# Minibinder variants against a Mailhella pyridoxamine 5'-phosphate oxidase family protein

The surface that the binder covered was made up of helices, strands and connecting loops, and carried a mixture of nonpolar, polar and charged side chains. It belonged to the target, a pyridoxamine 5'-phosphate oxidase family protein from Mailhella. All complexes described here were computed models, and the binding outcomes were predicted from them rather than measured.

Target sequence: MRRKDRECNAPAFFTGLLEQAEVLTLAFQTEEAPYVVPVNFVLLEGALYFHCAKEGRKLDCLKRSPGIGFSVHEVLAIDREKATTLYKSLCGTGKAACVVDMEEKSRALAALAEKYRSRCTLPIPPKVLESTEVVKISILSLSGKSNPPQADAQA

Starting design, a helical minibinder of 65 residues: SLVDNVEKSLDGVQELVEKGELKNFSLEELDQLYDIVIENMTDDTPDQAFNQLVAIMEAMHAARQ

A model of the two together, with the target as the first chain:
């Protein structure tokens, strides 16, 4: 159960957390239990992007239903004396589809490479673009929560 | 060829990337390493495979200079 004083729904909170977070946890619809998987991702032009193999369970799930849930969180500190965790988190929903436009695919892969590698000075080669899929999540809803270090900042 | 001594898996290629040994491979051999990555990538390994493909292409670019 979350307290109302920890709700944070400002656009800058969402953008900041999505830019800083390293892992996006995805929840795919299935005929059974939801398929939950962490991925590397990037926020680009208001949408979330991840990449995947051209065949696999992620794409199989999306073929059946494009609706997707997702979450990010960041643990800032664990205060054992106060029995509390300082954190930022968000949950969201969206619609996911494979990127078919090659320029959009190239921009997304370049942004992913920049986030998770040393700077890449080359355009993403066409051979690499053809070897992987990029999935765009168009965001439908976001809700955020934060237990910020305001007490720690006052100390 | 140097590829004959490489474990034909993402782990084998990853070792080359981590040790900085891609520069030791010819253009033809780098193309073979690329194919090994493609043939062995799965839905569970997309980040590892993608990083290896980019590293191999960077090595090919360097070799053409």
């Amino acid at each position: 159960m979350r307290r109302k004083d920890r709700e944070c729904n400002a656009p800058a909170f969402f953008t900041g957390l999505l830019e800083q977070a390293e892992v996006l946890t995805l929840a795919f619809q299935t005929e059974e239990a939801p398929y939950v998987v962490p991925v590397n991702f990037v926020l680009l032009e208001g949408a979330l992007y991840f990449h995947c193999a051209k065949e696999g369970r992620k794409l199989d799930c999306l073929k059946r239903s494009p609706g997707i849930g997702f979450s990010v969180h960041e643990v800032l500190a664990i205060d054992r004396e106060k029995a509390t965790t300082l954190y930022k988190s968000l949950c969201g929903t969206g619609k996911a589809a494979c990127v078919v436009d090659m320029e959009e695919k190239s921009r997304a892969l370049a942004a992913l490479a920049e986030k998770y590698r040393s700077r890449c000075t080359l355009p993403i080669p066409p051979k690499v673009l053809e070897s992987t899929e990029v999935v765009k999540i168009s965001i439908l809803s976001l809700s955020g929560k934060s237990n910020p270090p305001q007490a720690d900042a006052q100390a | 060829s140097l590829v004959d001594n490489v474990e034909k898996s993402l782990d084998g290629v990853q070792e080359l990337v981590e040790k900085g040994e891609l520069k030791n491979f010819s253009l033809e051999e780098l193309d073979q390493l690329y194919d090994i990555v493609i043939e062995n990538m799965t839905d569970d390994t997309p980040d590892q495979a993608f990083n290896q493909l980019v590293a191999i292409m960077e090595a090919m670019h360097a070799a053409r200079q």

Each mutant was made from the best design so far and compared with it, beginning with the starting design. All edits were to the binder.

Mutant 1. Tyr34Lys with Asp43Tyr was predicted to bind worse than the starting design. The first edit put a positive charge on helix 2, and the second replaced an acidic loop residue with a bulky aromatic one. Neither design could be placed reliably on the target, so no contacts explained the result, and the effects of the two edits could not be separated. Both were dropped.

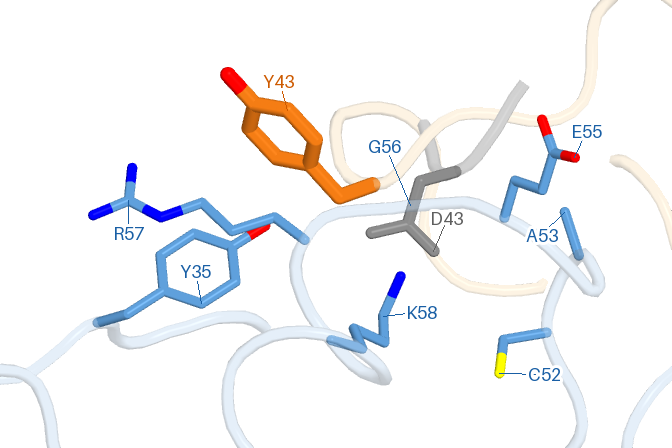
Asp43Tyr near target residues Cys52, Ala53, Arg57 and Lys58, with the old side chain in gray, the new one in orange and the target's residues in blue. Only one of the repeated predictions is pictured each time, with dashes for its possible hydrogen bonds; only those that persist from model to model count as bonds in the text.

Mutant 2. If Phe50Ile went ahead, the prediction ran, the starting design would remain the better binder. This helix 3 position stayed hydrophobic but exchanged a broad ring for a smaller, branched side chain. Lost nonpolar surface may have mattered, though neither model was certain enough to show it. Phe50 was kept.

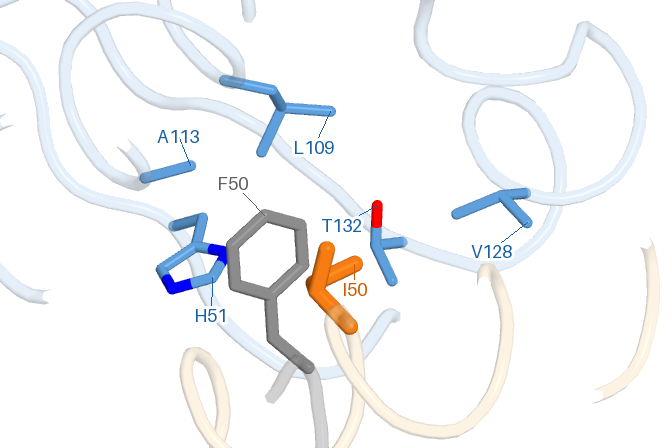
Phe50Ile, with target residues His51, Leu109, Ala113 and Val128.

Mutant 3. In terms of predicted binding, Glu58Val was a step backward from the starting design. A long acidic side chain on helix 3 gave way to a short, branched one that generally suits helices less well. The binder's placement was uncertain before and after, which left the cause open, and the edit was set aside.

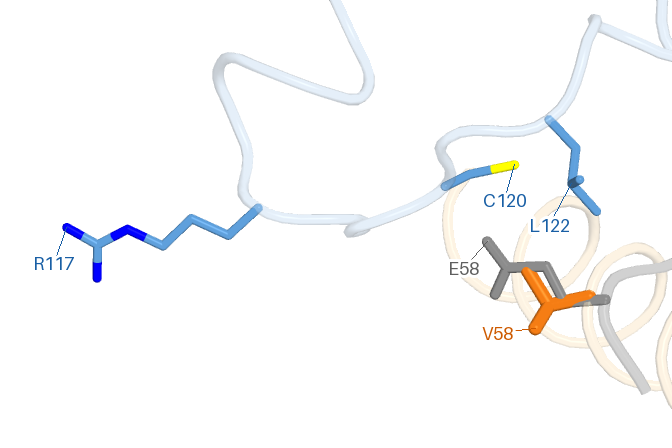
Glu58Val beside Arg117, Cys120 and Leu122 of the target.

Mutant 4. Grafting Asp47Ser onto the starting design loosened its predicted grip on the target. Serine kept this helix 3 position small and polar but removed its negative charge. The charge may have been useful, although again there were no dependable contacts to compare. Asp47 stayed.

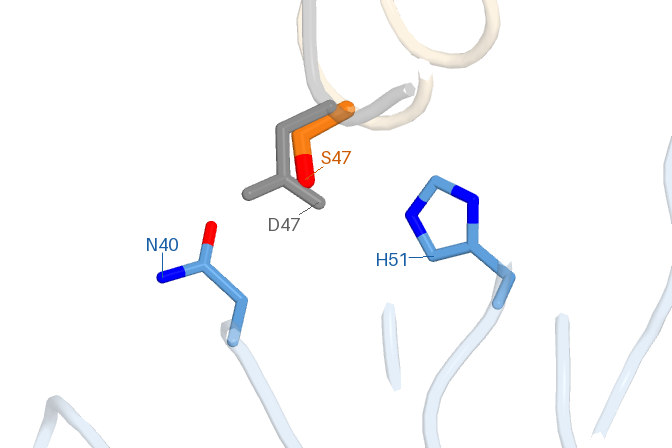
Asp47Ser, with target residues Asn40 and His51.

Mutant 5. Set against the starting design, Tyr34Ile was predicted to bind far better. The binder now took up a well-defined position, with Ile34 on helix 2 resting against the target's Lys127 and Val128. A compact aliphatic side chain probably fitted the valine and the hydrocarbon stem of the lysine better than a large, polar-tipped ring did. That reading also agreed with the poor showing of charged Lys34 in mutant 1, though a second edit was present there. This mutant became the best design so far.

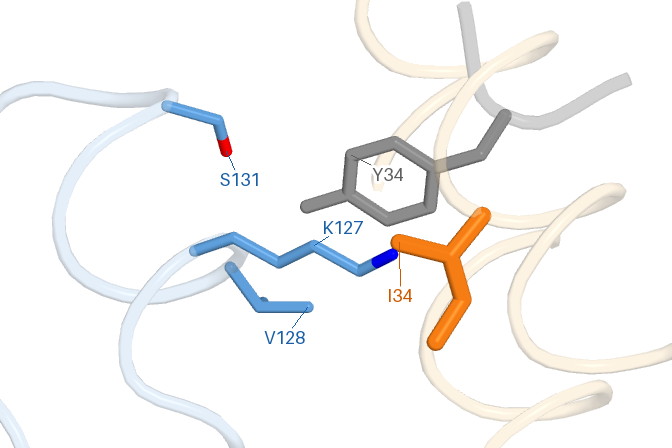
Tyr34Ile next to target residues Lys127, Val128 and Ser131.

Mutant 6. Had Asp31Glu and Ile38His been adopted, predicted binding would have fallen far below that of the best design so far. Before these helix 2 edits, Asp31 made a salt bridge and a backbone hydrogen bond to the target's Lys127, while Ile38 lay against that lysine and the target's Ser131. Afterward the binder had no reliable placement. A longer acid may have upset the geometry, or a polar ring may have spoiled the packing. Neither edit was tested alone, and neither was kept.

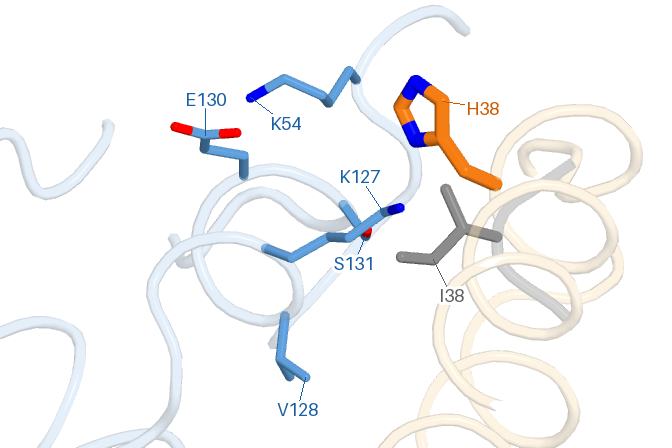
Ile38His among target residues Lys127, Val128, Glu130 and Ser131.

Mutant 7. For modelled binding, Pro46Asp with Val54Leu was neither a clear gain nor a clear loss relative to the best design so far. On helix 3, Pro46 had only grazed the target's His51 and Cys52. Asp46 packed against both and hydrogen-bonded to His51 and the backbone of target Ala53. Leu54 met the target's Ala113 and Arg117 as valine had. In the binder's loop, however, Met41 left target Ser131, and Asp43 lost hydrogen bonds to target Ala53 and Lys58. Gains and losses may have cancelled, and the pair was not carried forward.

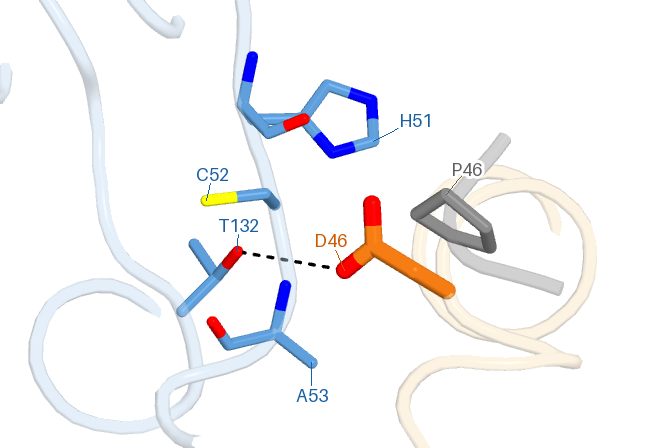
Pro46Asp, with His51, Cys52 and Ala53 of the target.

Mutant 8. Adding Met41Gln and Thr45Asp to the best design so far greatly weakened its computed hold on the target. Both edits lay in the loop before helix 3, where Met41 had leaned on the target's Ser131 and Thr45 had made no lasting target contact. The mutant could not be positioned with confidence. Glutamine may have given up useful packing, or aspartate may have altered the loop's shape. Both edits were discarded.

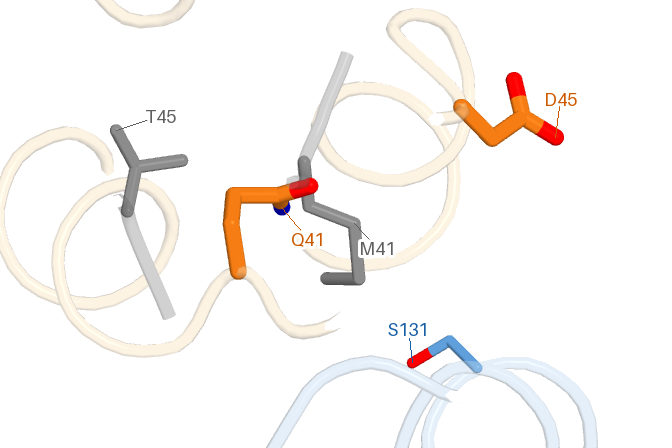
Met41Gln and Thr45Asp, laid onto the earlier design's pose, with target residue Ser131.

Mutant 9. Compared with the best design so far, Asn51Met gave better predicted binding. Asn51 on helix 3 had only brushed the target's Tyr116 and Arg117, whereas methionine settled against Tyr116. Its longer, flexible, nonpolar side chain plausibly made a better partner for the aromatic ring. Elsewhere, binder Asp43 gained a hydrogen bond to the backbone of target Lys58, the backbone of binder Pro46 bonded to target His51, and binder Ala55 met target Arg117. Binder Met57 lost touch with target Ile124. The edit was carried forward alongside Ile34.

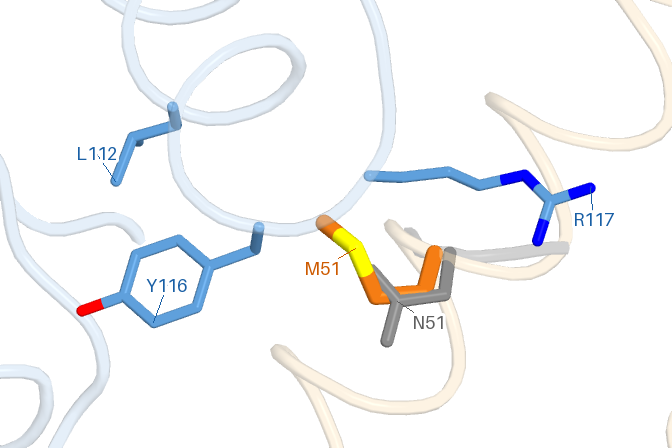
Asn51Met beside target residues Leu112, Tyr116 and Arg117.

Mutant 10. If Ile34Tyr went ahead, the best design so far was expected to be the better binder by a wide margin. Restoring tyrosine removed the isoleucine that had packed against the target's Lys127 and Val128, and the binder's position became uncertain again. Met51 did not make up for it, which supported the inference that this site needed a compact hydrophobic residue. Ile34 was retained.

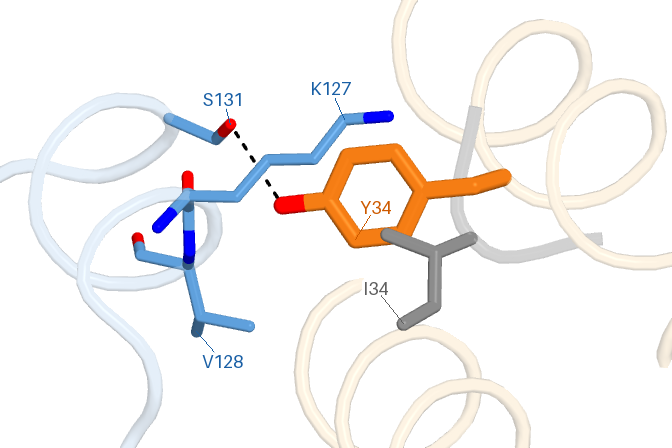
Ile34Tyr, with Lys127, Val128 and Ser131 of the target.

Mutant 11. In terms of predicted binding, Pro46Ser with Leu53Phe was an improvement over the best design so far. On helix 3, Leu53 had hardly reached the target's Val128 and Ser131, while the larger Phe53 packed against Val128. Ser46 kept proline's contact with target Cys52 but not its backbone hydrogen bond to target His51. Binder Met57 regained target Ile124 and binder His61 hydrogen-bonded to target Thr121, although binder Met41 slipped off Ser131. Fuller hydrophobic packing was a plausible cause, but neither edit could be credited alone. Both were carried forward.

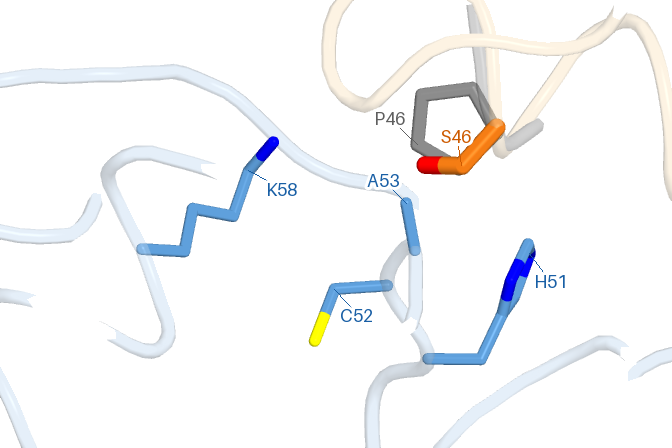
Pro46Ser near target residues His51, Cys52, Ala53 and Lys58.

Mutant 12. Grafting Asp31Ser and Asp47Phe onto the best design so far loosened its modelled grip. Ser31 hydrogen-bonded to the target's Lys127 but could not keep the salt bridge. Asp47 had hydrogen-bonded to the target's His51 and Asn40 backbone, whereas Phe47 offered only packing, against target Asn40 and Tyr116. Binder Ser46 gained a backbone bond to His51, but binder Asp43 and His61 lost their bonds to target Ala53 and Thr121, respectively. The new contacts apparently did not repay the loss of the two acids, and the pair was dropped.

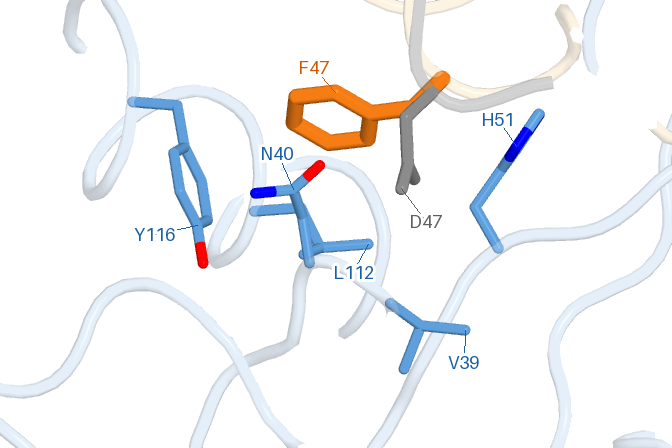
Asp47Phe among target residues Asn40, His51, Leu112 and Tyr116.

Mutant 13. Met57Ser came out worse than the best design so far in predicted binding. From helix 3, methionine had spanned Ile124 and Pro125 in a target loop, and serine reached only Pro125. Binder Glu58 picked up target Leu122, but the hydrogen bonds from the binder's Asp31 backbone to target Lys127 and from its His61 to target Thr121 disappeared. Serine was probably too short and polar for this greasy patch, and Met57 stayed.

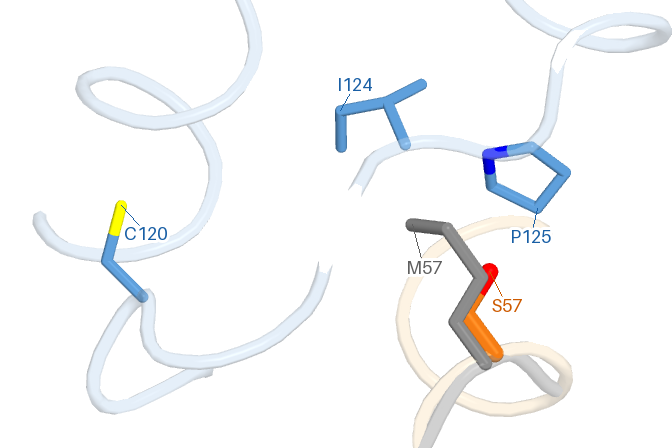
Met57Ser, with target residues Cys120, Ile124 and Pro125.

Mutant 14. With Asp35Thr and Met41Arg in place, the mutant was expected to bind less well than the best design so far. On helix 2, Thr35 reduced a salt bridge with target Lys127 to a hydrogen bond. In the loop, Met41 had scarcely met target Ser131, while Arg41 packed against it and hydrogen-bonded to both it and Thr132. Binder Ile34 and Ser46 gained contacts with target Pro125 and His51, respectively. However, binder Asp31 lost its backbone bond to Lys127, and binder Asp43 came away from target Ala53. Those losses and the missing salt bridge may have outweighed the additions. Neither edit was kept.

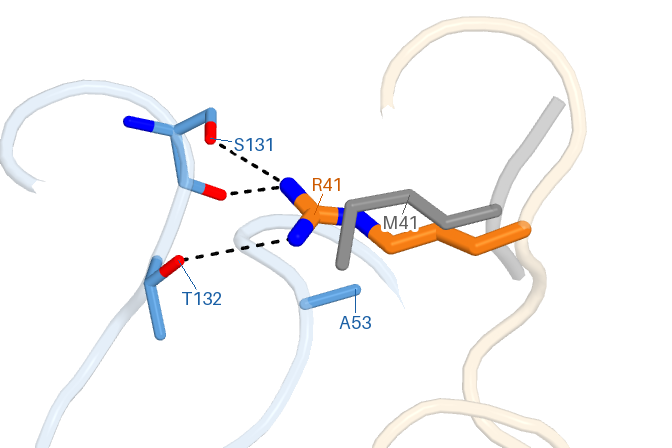
Met41Arg beside Ala53, Ser131 and Thr132 of the target.

Mutant 15. For computed binding, Glu58Asp was a step down from the best design so far. Glu58 had lain along the target's Arg117, formed a salt bridge with it and hydrogen-bonded to target Ser118. Aspartate, shorter by one methylene group, preserved only the salt bridge. Because the charge was unchanged, the result suggested that reach mattered too. Glu58 was retained.

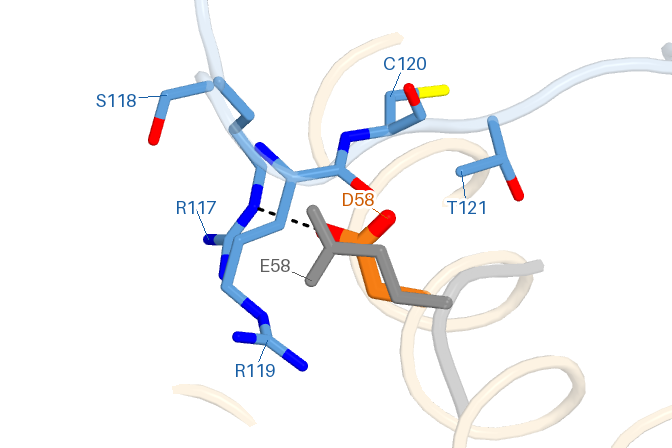
Glu58Asp near target residues Arg117, Ser118 and Thr121.

Mutant 16. Putting Asp47Arg into the best design so far sharply loosened its predicted grip. Arginine made a hydrogen bond to the target's Asn40, but lacked aspartate's packing there and its bonds to the Asn40 backbone and target His51. Binder Asp31 also lost its backbone bond to target Lys127, and binder His61 its bond to target Thr121. Taken with the serine and phenylalanine mutants, this suggested a site suited to a short, acidic hydrogen-bond acceptor. The edit was rejected.

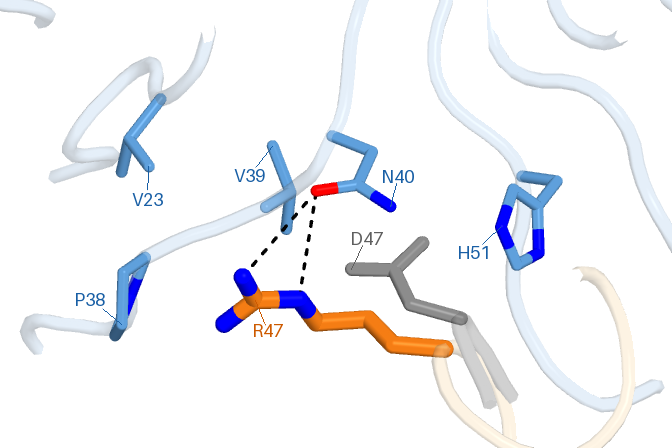
Asp47Arg, with target residues Val39, Asn40 and His51.

Mutant 17. Against the best design so far, Glu58His was predicted to bind far worse. Glutamate had engaged the target's Arg117 and Ser118, but with histidine the model no longer gave a trustworthy arrangement of the two proteins. Like valine, histidine lacked the negative charge and flexible reach that this site appeared to favor. The edit was not taken up.

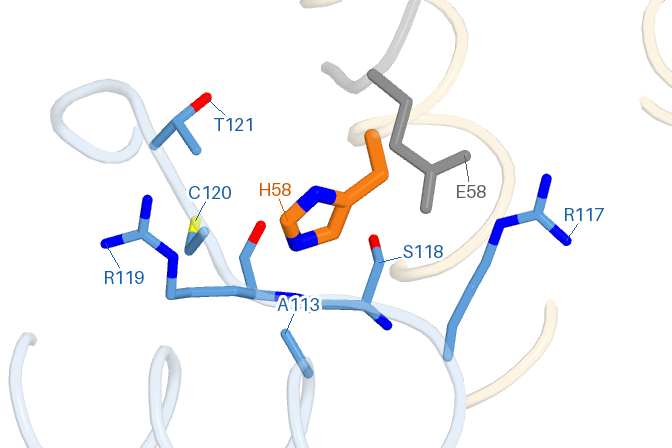
Glu58His, laid onto the earlier design's pose, with target residues Ala113, Arg117 and Ser118.

Mutant 18. If Met51Asn went ahead, the best design so far would remain the stronger binder, according to the prediction. Methionine's packing against target Tyr116 gave way to glancing contacts with the target's Asn40, Tyr116 and Arg117, and binder His61 lost its hydrogen bond to target Thr121. The reversal mirrored mutant 9 and again pointed to the value of nonpolar contact with the tyrosine. Met51 stayed.

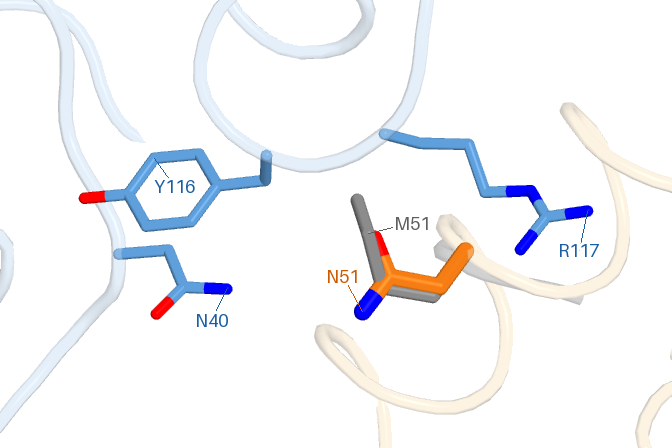
Met51Asn next to Asn40, Tyr116 and Arg117 of the target.

The best design overall was mutant 11, which carried Tyr34Ile, Pro46Ser, Asn51Met and Leu53Phe. It was predicted to bind far better than the starting design, and its interface was modelled with confidence.

Final sequence: SLVDNVEKSLDGVQELVEKGELKNFSLEELDQLIDIVIENMTDDTSDQAFMQFVAIMEAMHAARQ

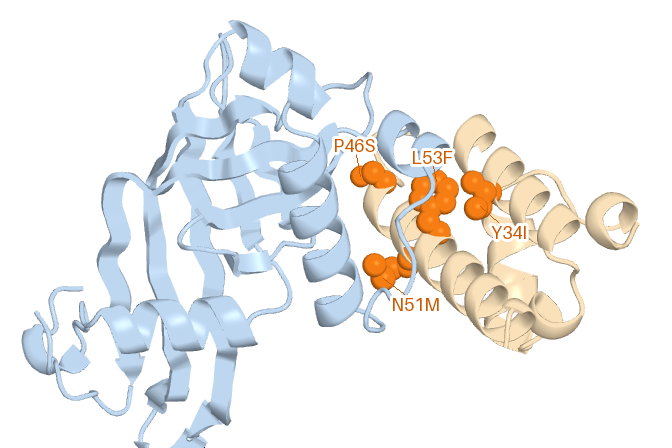
The whole final complex, with the target in pale blue, the binder in pale orange and the side chains that differ from the start as orange spheres.

The predictions favored a binder that combined hydrophobic packing with well-placed acids. On helix 2, they most clearly favored a compact aliphatic residue at position 34, against the target's Lys127 and Val128. Binder Ile38 extended that packing, and Asp31 and Asp35 paired with the lysine's charge, though these three were only ever edited in pairs with another change. In the loop, binder Asp43 held the target's Ala53, Arg57 and Lys58.

On helix 3, the predictions favored sizeable nonpolar side chains: Phe50 against the target's His51, Leu109, Leu112 and Ala113, Met51 against its Tyr116, and Met57 across its Ile124 and Pro125. Phe53, on target Val128, was favored in company with Ser46. The two key acids differed in length, with aspartate at position 47 facing the target's Asn40 and His51, and glutamate at position 58 reaching its Arg117 and Ser118.

The choices to avoid, by these predictions, were tyrosine at binder position 34, a smaller side chain at 50, short polar residues at 51 or 57, loss of the negative charge at 47 or 58, and a shorter acid at 58. Mutants that gained new contacts while giving up a salt bridge to the target's Lys127 were also predicted to bind less well.